Scientist: What is the target, and where does the binder sit?

Colleague: It is a HicB-like antitoxin domain-containing protein from an unclassified Marinobacter; the sequence may be just one domain of it. The site is mostly strands and loops. Aromatic residues line much of it, acidic side chains sit among them, and a short helical stretch lies at one edge.

Scientist: Here are the two chains, the second being an 89-residue minibinder.
Target: MIYAVYIFLGNETTAYGAEIPDIPGCFAASDEWDDLPAHMLDAFRLSMEGTAEEPPAPSTISSLEARYDFQGGIWMLFNTESGELRQPTSDH
Starting binder: MTEEELFRELVDEALELLDRLRASDDPSARGAEQVQVGPLRATVRLTPSGRAVLKVASSDGTRLSPALEERFREVFSRRGAFVGFVYPR

This is the structural model for those sequences.
Amino acid sequence: MIYAVYIFLGNETTAYGAEIPDIPGCFAASDEWDDLPAHMLDAFRLSMEGTAEEPPAPSTISSLEARYDFQGGIWMLFNTESGELRQPTSDH
Amino acid sequence: MTEEELFRELVDEALELLDRLRASDDPSARGAEQVQVGPLRATVRLTPSGRAVLKVASSDGTRLSPALEERFREVFSRRGAFVGFVYPR
Repeated sequence: MIYAVYIFLGNETTAYGAEIPDIPGCFAASDEWDDLPAHMLDAFRLSMEGTAEEPPAPSTISSLEARYDFQGGIWMLFNTESGELRQPTSDH
Repeated sequence: MTEEELFRELVDEALELLDRLRASDDPSARGAEQVQVGPLRATVRLTPSGRAVLKVASSDGTRLSPALEERFREVFSRRGAFVGFVYPR
């Protein structure tokens, strides 16, 4: 599945943070941008561990922004099967 | 509880949590941990290098003023921690 991920941008002195709002408790931190996909995949797998429930249906970014005031970061899309992050398209 | 009191207590609780997490020598520690003061909740996750990310959220629309948010970020940035804020609309 492909989920919206909100990424809190870091710098030399702070870490990157990332959460999947559709999956409660799915929150990752990474020292390096390039390591963020692996940390997100770990957080996703931990969130699914010990439950028989199916993962929740993904929400759109626009629906999440309508419900919550996210600040100081950017949206990305995360593929939980491949572990890839990508930019959302602005055309859709 | 006043906004100032919520701020002070949340900072104190989050600093204690951060210190406890950093004092842990369990390299396989799982998940994020959190503290809660009234409607405000701070969730903390460490990186392998010991830096941290905090997310501050609210259960009801209570929020810190922009000035207090800035002070919250300053407190934790000196401790190697980034802070993001997410409030319901």

Colleague: On the target, Phe8, Phe27, Tyr68 and Phe70 offer greasy surface, while Glu19, Asp31 and Asp69 offer negative charge. Every binding effect we discuss is a prediction read from modelled structures, not a measurement.

Scientist: Begin with binder strand 4. What does p.Phe82Asn do?

Colleague: Predicted affinity is higher, so this variant becomes the running best. Phe82 packs on the target's Phe8 and Thr14. Asn82 instead uses its side chain to hydrogen-bond to the backbone of Phe8, Leu9 and Ala15. A plausible reason is that a polar amide suits exposed backbone groups better than a ring does.

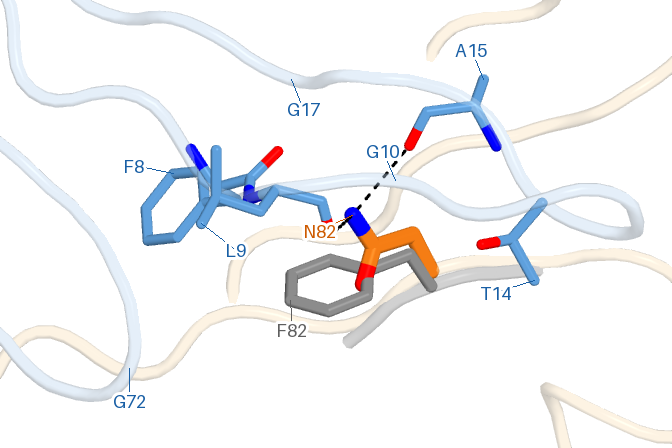
Close-up of p.Phe82Asn, with the old side chain in gray, the new one in orange and target residues including Phe8, Leu9 and Ala15 in blue. Throughout, dashed lines are the polar contacts of just the one model drawn; the discussion ignores those that don't recur across predictions.

Scientist: Next is a pair, p.Arg45Lys + p.Tyr87Trp, on strands 2 and 4.

Colleague: The pair is favored by the calculation and is carried forward. Arg45 hydrogen-bonds to the backbone of the target's Phe27 and packs on its ring; Lys45 gives up that bond but packs on Phe27 and Ala29. At 87, the backbone pairing with Asp69 is the same for Tyr and Trp. The contacts don't show which mutation matters, or why the pair gains.

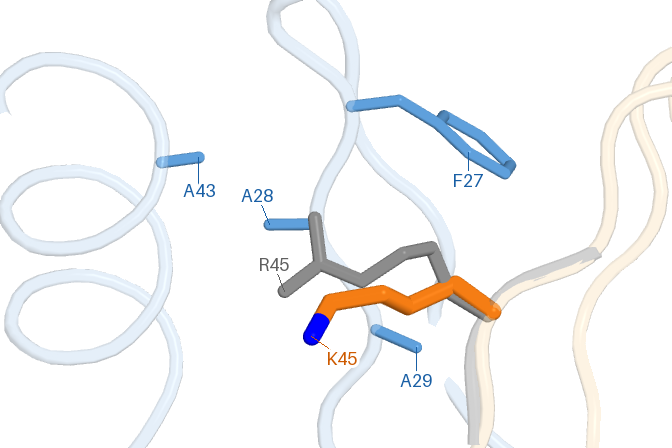
Close-up of p.Arg45Lys beside the target's Phe27, Ala28 and Ala29.

Scientist: Now p.Thr43Phe + p.Asn82Gln + p.Phe85Ser + p.Trp87Asn, one on strand 2 and three on strand 4.

Colleague: Predicted affinity decreases sharply, and the running best stays. Phe43 still packs on Phe27 and adds Gly25. Gln82 keeps only the bond to the Leu9 backbone, though it packs on Phe8 and Thr14. Ser85 swaps a backbone pairing with Gln71 for hydrogen bonds to Glu19, and Asn87 loses its pairing with Asp69. Weakened strand 4 pairing may contribute, but four mutations together can't be separated.

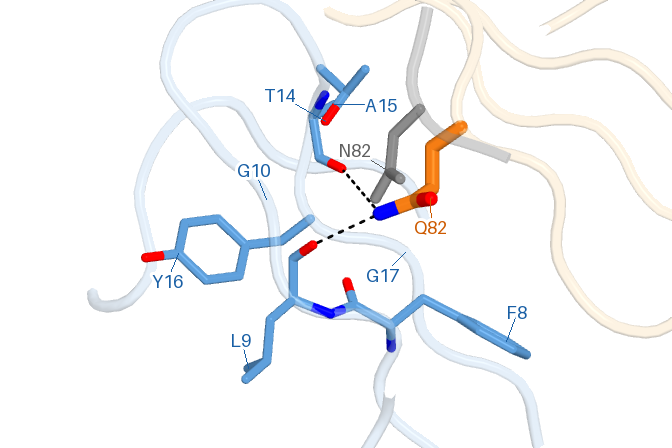
Close-up of p.Asn82Gln near the target's Phe8, Leu9, Thr14 and Ala15.

Scientist: Another foursome: p.Arg30Gly + p.Ala32Pro in a loop, p.Val53Ala on strand 3, and p.Arg89Gln at the C-terminal end.

Colleague: A predicted gain, and all four are kept. Arg30 only grazes the target's Leu46, and Gly30 makes no steady contact. Residue 32 packs on Phe27 either way. Ala53 holds Phe27 and Ala29 but gives up Ala15 and Gly17. Gln89 keeps its bonds to the backbone of Glu65, Arg67 and Tyr68, with less packing. Removing a positive charge near the target's Arg67 may help, though the credit belongs to the group.

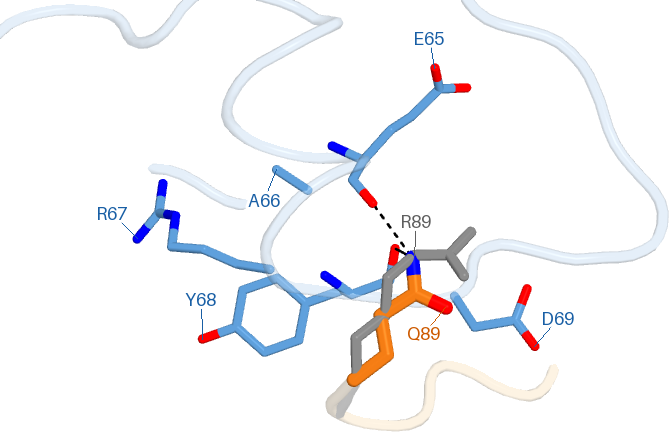
Close-up of p.Arg89Gln around the target's Glu65, Arg67, Tyr68 and Asp69.

Scientist: What about p.Thr43Met + p.Glu69His + p.Asn82Tyr + p.Gly84Trp?

Colleague: This variant is strongly disfavored by the calculation, so it is dropped. Met43 still packs on Phe27, and residue 69, on helix 2, is marginal before and after. Tyr82 gives up the three backbone bonds of Asn82 for packing on Phe8 and Thr14 and one bond to the Gln71 backbone. Trp84 gains a broad surface over Phe8, Gly17, Glu19 and Phe27, yet Lys55 and Val86 both lose Phe8. The large new rings may crowd their neighbours.

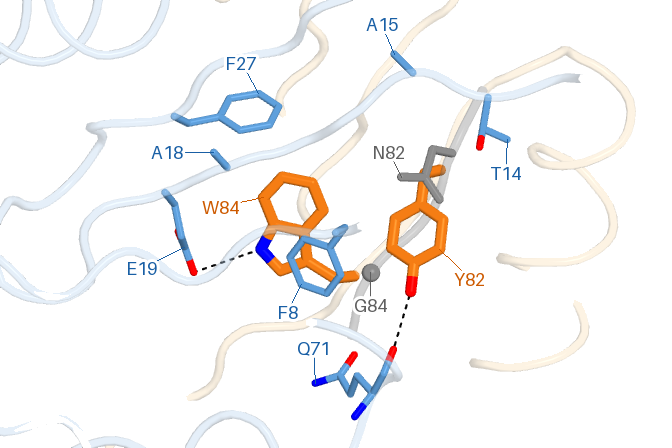
Close-up of p.Asn82Tyr and p.Gly84Trp against the target's Phe8, Glu19, Phe27 and Gln71.

Scientist: Then p.Gly31Ser + p.Pro32Ala + p.Ala53Val + p.Asn82Ser, which includes two reversals to starting residues.

Colleague: Predicted affinity is lower, and the running best stands. Val53 recovers Gly17 and adds Phe8 and Tyr16, so local packing improves. Ser82, however, bonds only to the Ala15 backbone, where Asn82 also reaches Phe8 and Leu9. Ala32 loses Phe27, and residue 31 hardly meets the target in either form. The shorter side chain at 82 is a reasonable suspect, but not an isolated one.

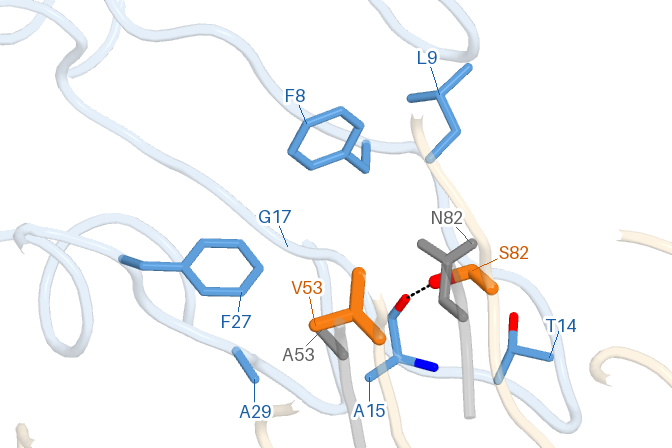
Close-up of p.Ala53Val and p.Asn82Ser near the target's Phe8, Ala15, Gly17 and Phe27.

Scientist: A single mutation on strand 3: p.Lys55Glu.

Colleague: It is expected to hurt, and badly; Lys55 stays. That lysine forms a salt bridge with the target's Glu19 and packs on Phe8 and Phe27. Glu55 keeps only the Phe27 packing and sets a negative charge beside Glu19. Like-charge repulsion is the likely reason, and here no other mutation clouds the reading.

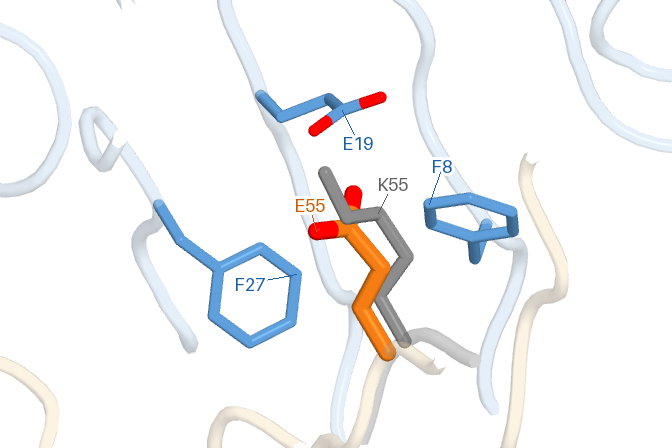
Close-up of p.Lys55Glu beside the target's Phe8, Glu19 and Phe27.

Scientist: And p.Arg63Asn, in a loop? Arg63 has a salt bridge too.

Colleague: Predicted affinity is about level, so the running best is unchanged. Arg63 pairs with the target's Asp69, while Asn63 makes no steady contact. That salt bridge seems to add little, perhaps because the charges are exposed to water.

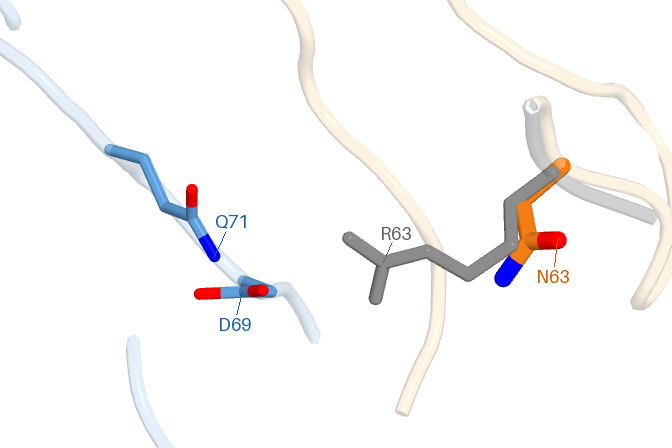
Close-up of p.Arg63Asn near the target's Asp69 and Gln71.

Scientist: Two loop positions now, p.Pro32Ala + p.Gln89Leu.

Colleague: The calculation sees little difference, and neither is adopted. Ala32 still packs on Phe27. Leu89 loses the side-chain bonds to the Glu65 and Tyr68 backbone, but keeps its own backbone pairing with Arg67 and packs on Arg67, Tyr68 and Asp69. The retained pairing and packing may make up for the lost bonds.

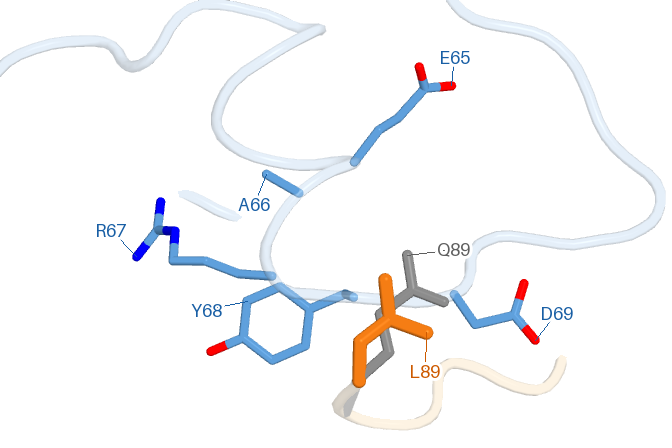
Close-up of p.Gln89Leu around the target's Glu65, Arg67, Tyr68 and Asp69.

Scientist: Consider p.Pro48Val + p.Ser49Ala + p.Lys55Ile + p.Glu69Leu.

Colleague: A large predicted loss, and none is kept. Val48 drops Pro48's packing on His39. Ala49 keeps its backbone bond to Asp31 but has no side-chain hydroxyl to make the second one. Ile55 still packs on Phe8, Glu19 and Phe27, without the salt bridge. Residue 69 changes little. Lost polar and charged partners for Asp31 and Glu19 probably matter, in unknown shares.

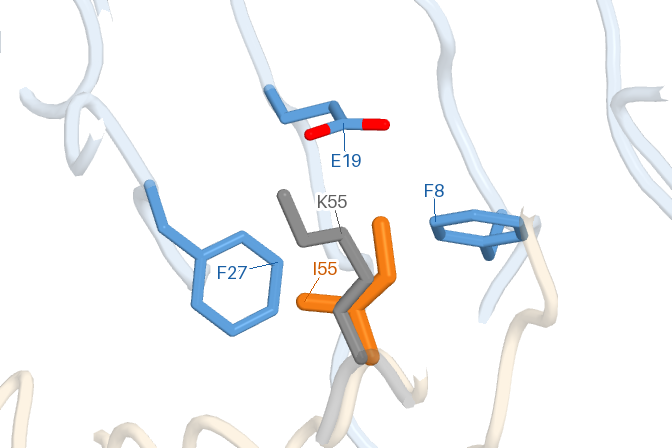
Close-up of p.Lys55Ile beside the target's Phe8, Glu19 and Phe27.

Scientist: Next, p.Leu46Lys + p.Arg51Ile, on strands 2 and 3.

Colleague: Predicted affinity falls steeply, and the pair is rejected. In the running best, Leu46 only brushes Ala29, while Arg51 packs on Thr13 and Thr14. The model doesn't settle on a dependable placement for the variant, so there are no new contacts to interpret and no way to divide the blame.

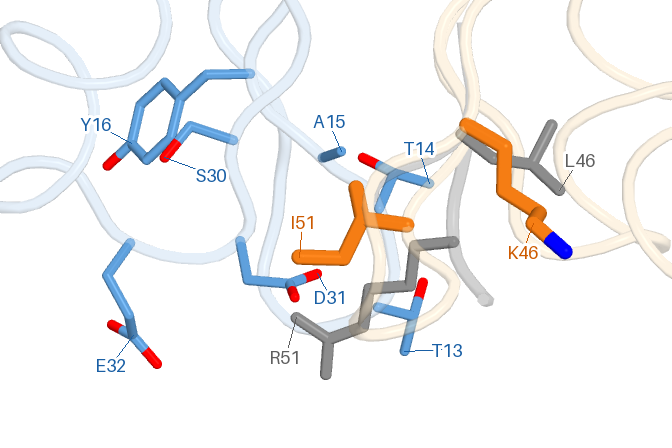
Close-up of p.Arg51Ile and p.Leu46Lys, with the variant laid onto the earlier design's pose near the target's Thr13, Thr14 and Asp31.

Scientist: How does p.Pro48Ile + p.Glu69Ser + p.Val86Ile + p.Gln89Asp fare?

Colleague: Far worse by prediction, so the running best holds. Ile48 loses His39, and Ser69 touches nothing steadily. Ile86 keeps Val86's packing on Phe8, Tyr68 and Phe70 and adds Glu19. Asp89 loses the side-chain bonds to the backbone of Glu65 and Tyr68. It also brings negative charge near the target's acidic Glu65 and Asp69, a possible but unisolated cause.

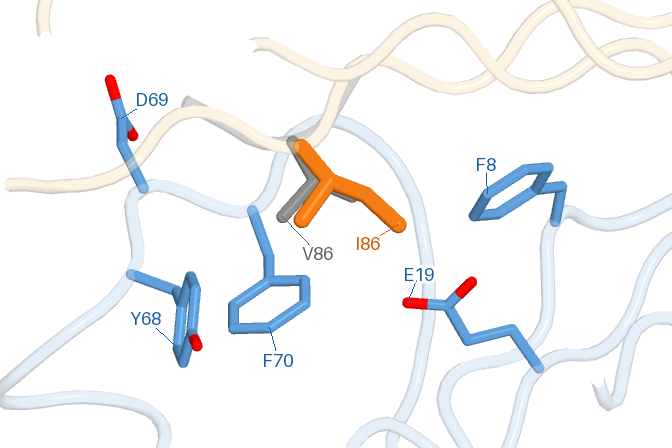
Close-up of p.Val86Ile near the target's Phe8, Glu19, Tyr68 and Phe70.

Scientist: Here is a greasier set: p.Pro32Phe + p.Ala52Leu + p.Lys55Leu + p.Asn82Phe.

Colleague: It is heavily disfavored by the calculation and goes no further. The running best has Lys55 bridging to Glu19 and Asn82 bonding to the backbone of Phe8, Leu9 and Ala15. Leu and Phe can't replace those polar interactions, which may explain part of the drop. The variant has no reliable modelled pose, so its own contacts can't be read.

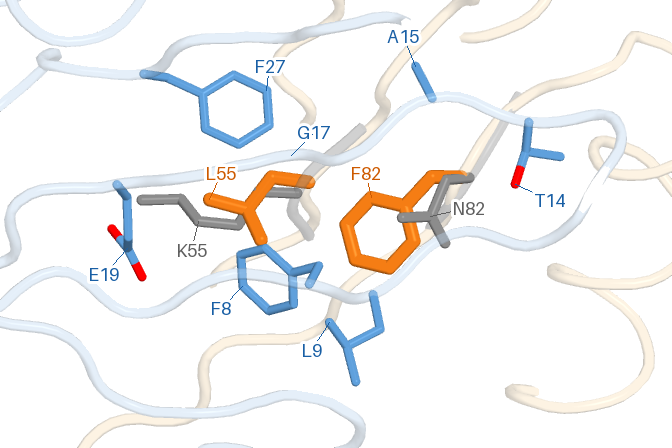
Close-up of p.Asn82Phe and p.Lys55Leu, with the variant laid onto the earlier design's pose near the target's Phe8, Ala15, Glu19 and Phe27.

Scientist: Back to strand 2 for p.Thr47Lys. Would a positive charge near Asp31 suit?

Colleague: The predicted effect is a large loss, and Thr47 remains. Thr47 hydrogen-bonds to Asp31 and packs on Ala29, Ser30 and Asp31. Lys47 keeps the packing and bonds to His39 and the Ala29 backbone, but not to Asp31. Ser49's backbone bond to Asp31 and Pro48's packing on His39 also go. The longer side chain may disturb this compact corner.

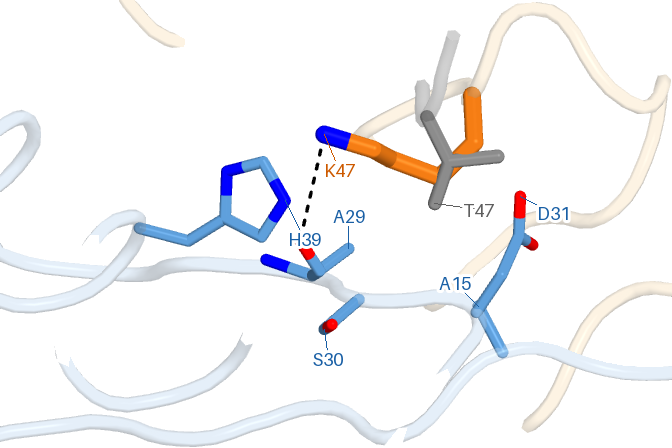
Close-up of p.Thr47Lys near the target's Ala29, Ser30, Asp31 and His39.

Scientist: On the same strand, p.Lys45Leu?

Colleague: That hurts a great deal in the prediction, so Lys45 stays. Both side chains pack on Phe27, Ala28 and Ala29, so the direct contacts don't explain the result. Pro48 loses His39, and Pro32 and Ala53 lose Phe27. The missing positive charge may matter, but that is only a guess.

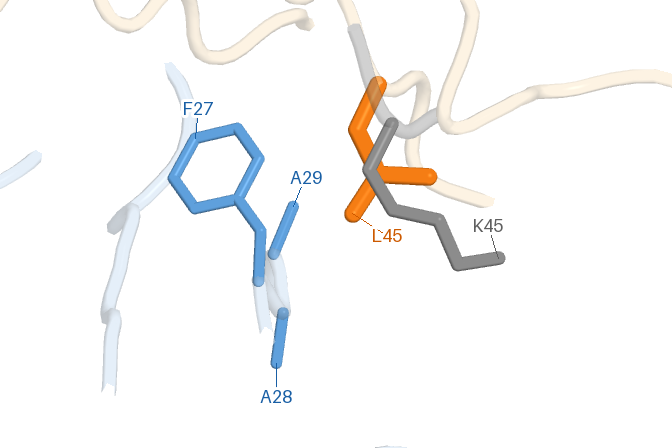
Close-up of p.Lys45Leu beside the target's Phe27, Ala28 and Ala29.

Scientist: And p.Pro32Ala alone?

Colleague: There is no clear predicted change, and Pro32 is retained. Either residue packs on Phe27, which fits the flat result. Pro48's contact with His39 disappears here at no evident cost, so that contact alone doesn't look decisive.

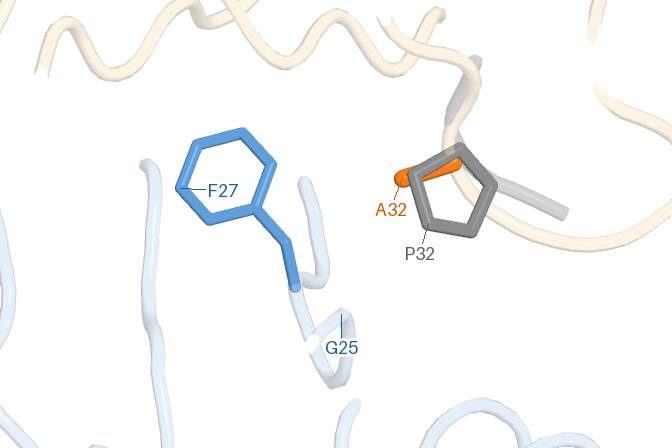
Close-up of p.Pro32Ala near the target's Gly25 and Phe27.

Scientist: So which design comes out on top?

Colleague: The one carrying p.Arg30Gly + p.Ala32Pro + p.Arg45Lys + p.Val53Ala + p.Phe82Asn + p.Tyr87Trp + p.Arg89Gln. Its predicted affinity is far higher than the starting design's.
Final binder: MTEEELFRELVDEALELLDRLRASDDPSAGGPEQVQVGPLRATVKLTPSGRAALKVASSDGTRLSPALEERFREVFSRRGANVGFVWPQ

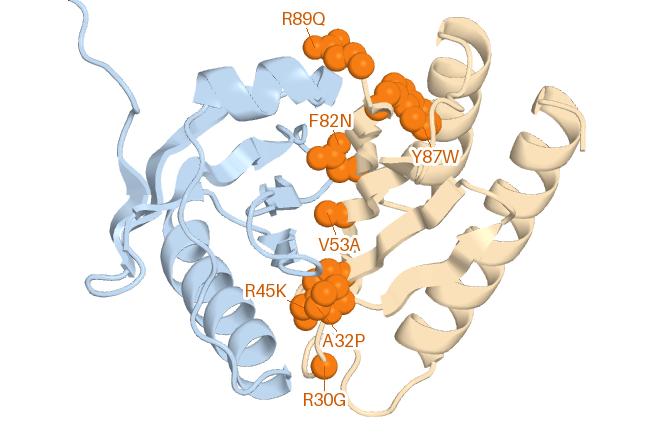
The whole final complex, with the target in pale blue, the binder in pale orange and the side chains that differ from the start as orange spheres.

Scientist: What does this target want from a binder?

Colleague: The predictions most clearly favor a positive side chain at 55, packed between Phe8 and Phe27 and paired with Glu19; a negative one there is costly. They favor Lys over Leu at 45, against Phe27 and the neighbouring alanines, and a small hydroxyl side chain at 47, by Asp31, rather than a long lysine.

At 82, Asn beats Phe directly. Gln, Ser, Tyr and Phe all appear in losing groups, so a short amide looks best there, though only the first comparison is clean. Thr43, Ser49 and Arg51 are also worth keeping, with the same caution about grouped mutations.

Positions 32 and 63 look tolerant: Pro or Ala at 32, Arg or Asn at 63. At 89, Gln and Leu seem interchangeable, while Asp appears only in a losing group. The broad caution is against trading polar or charged partners for grease, or crowding strand 4 with large rings: more contact doesn't reliably mean stronger predicted binding.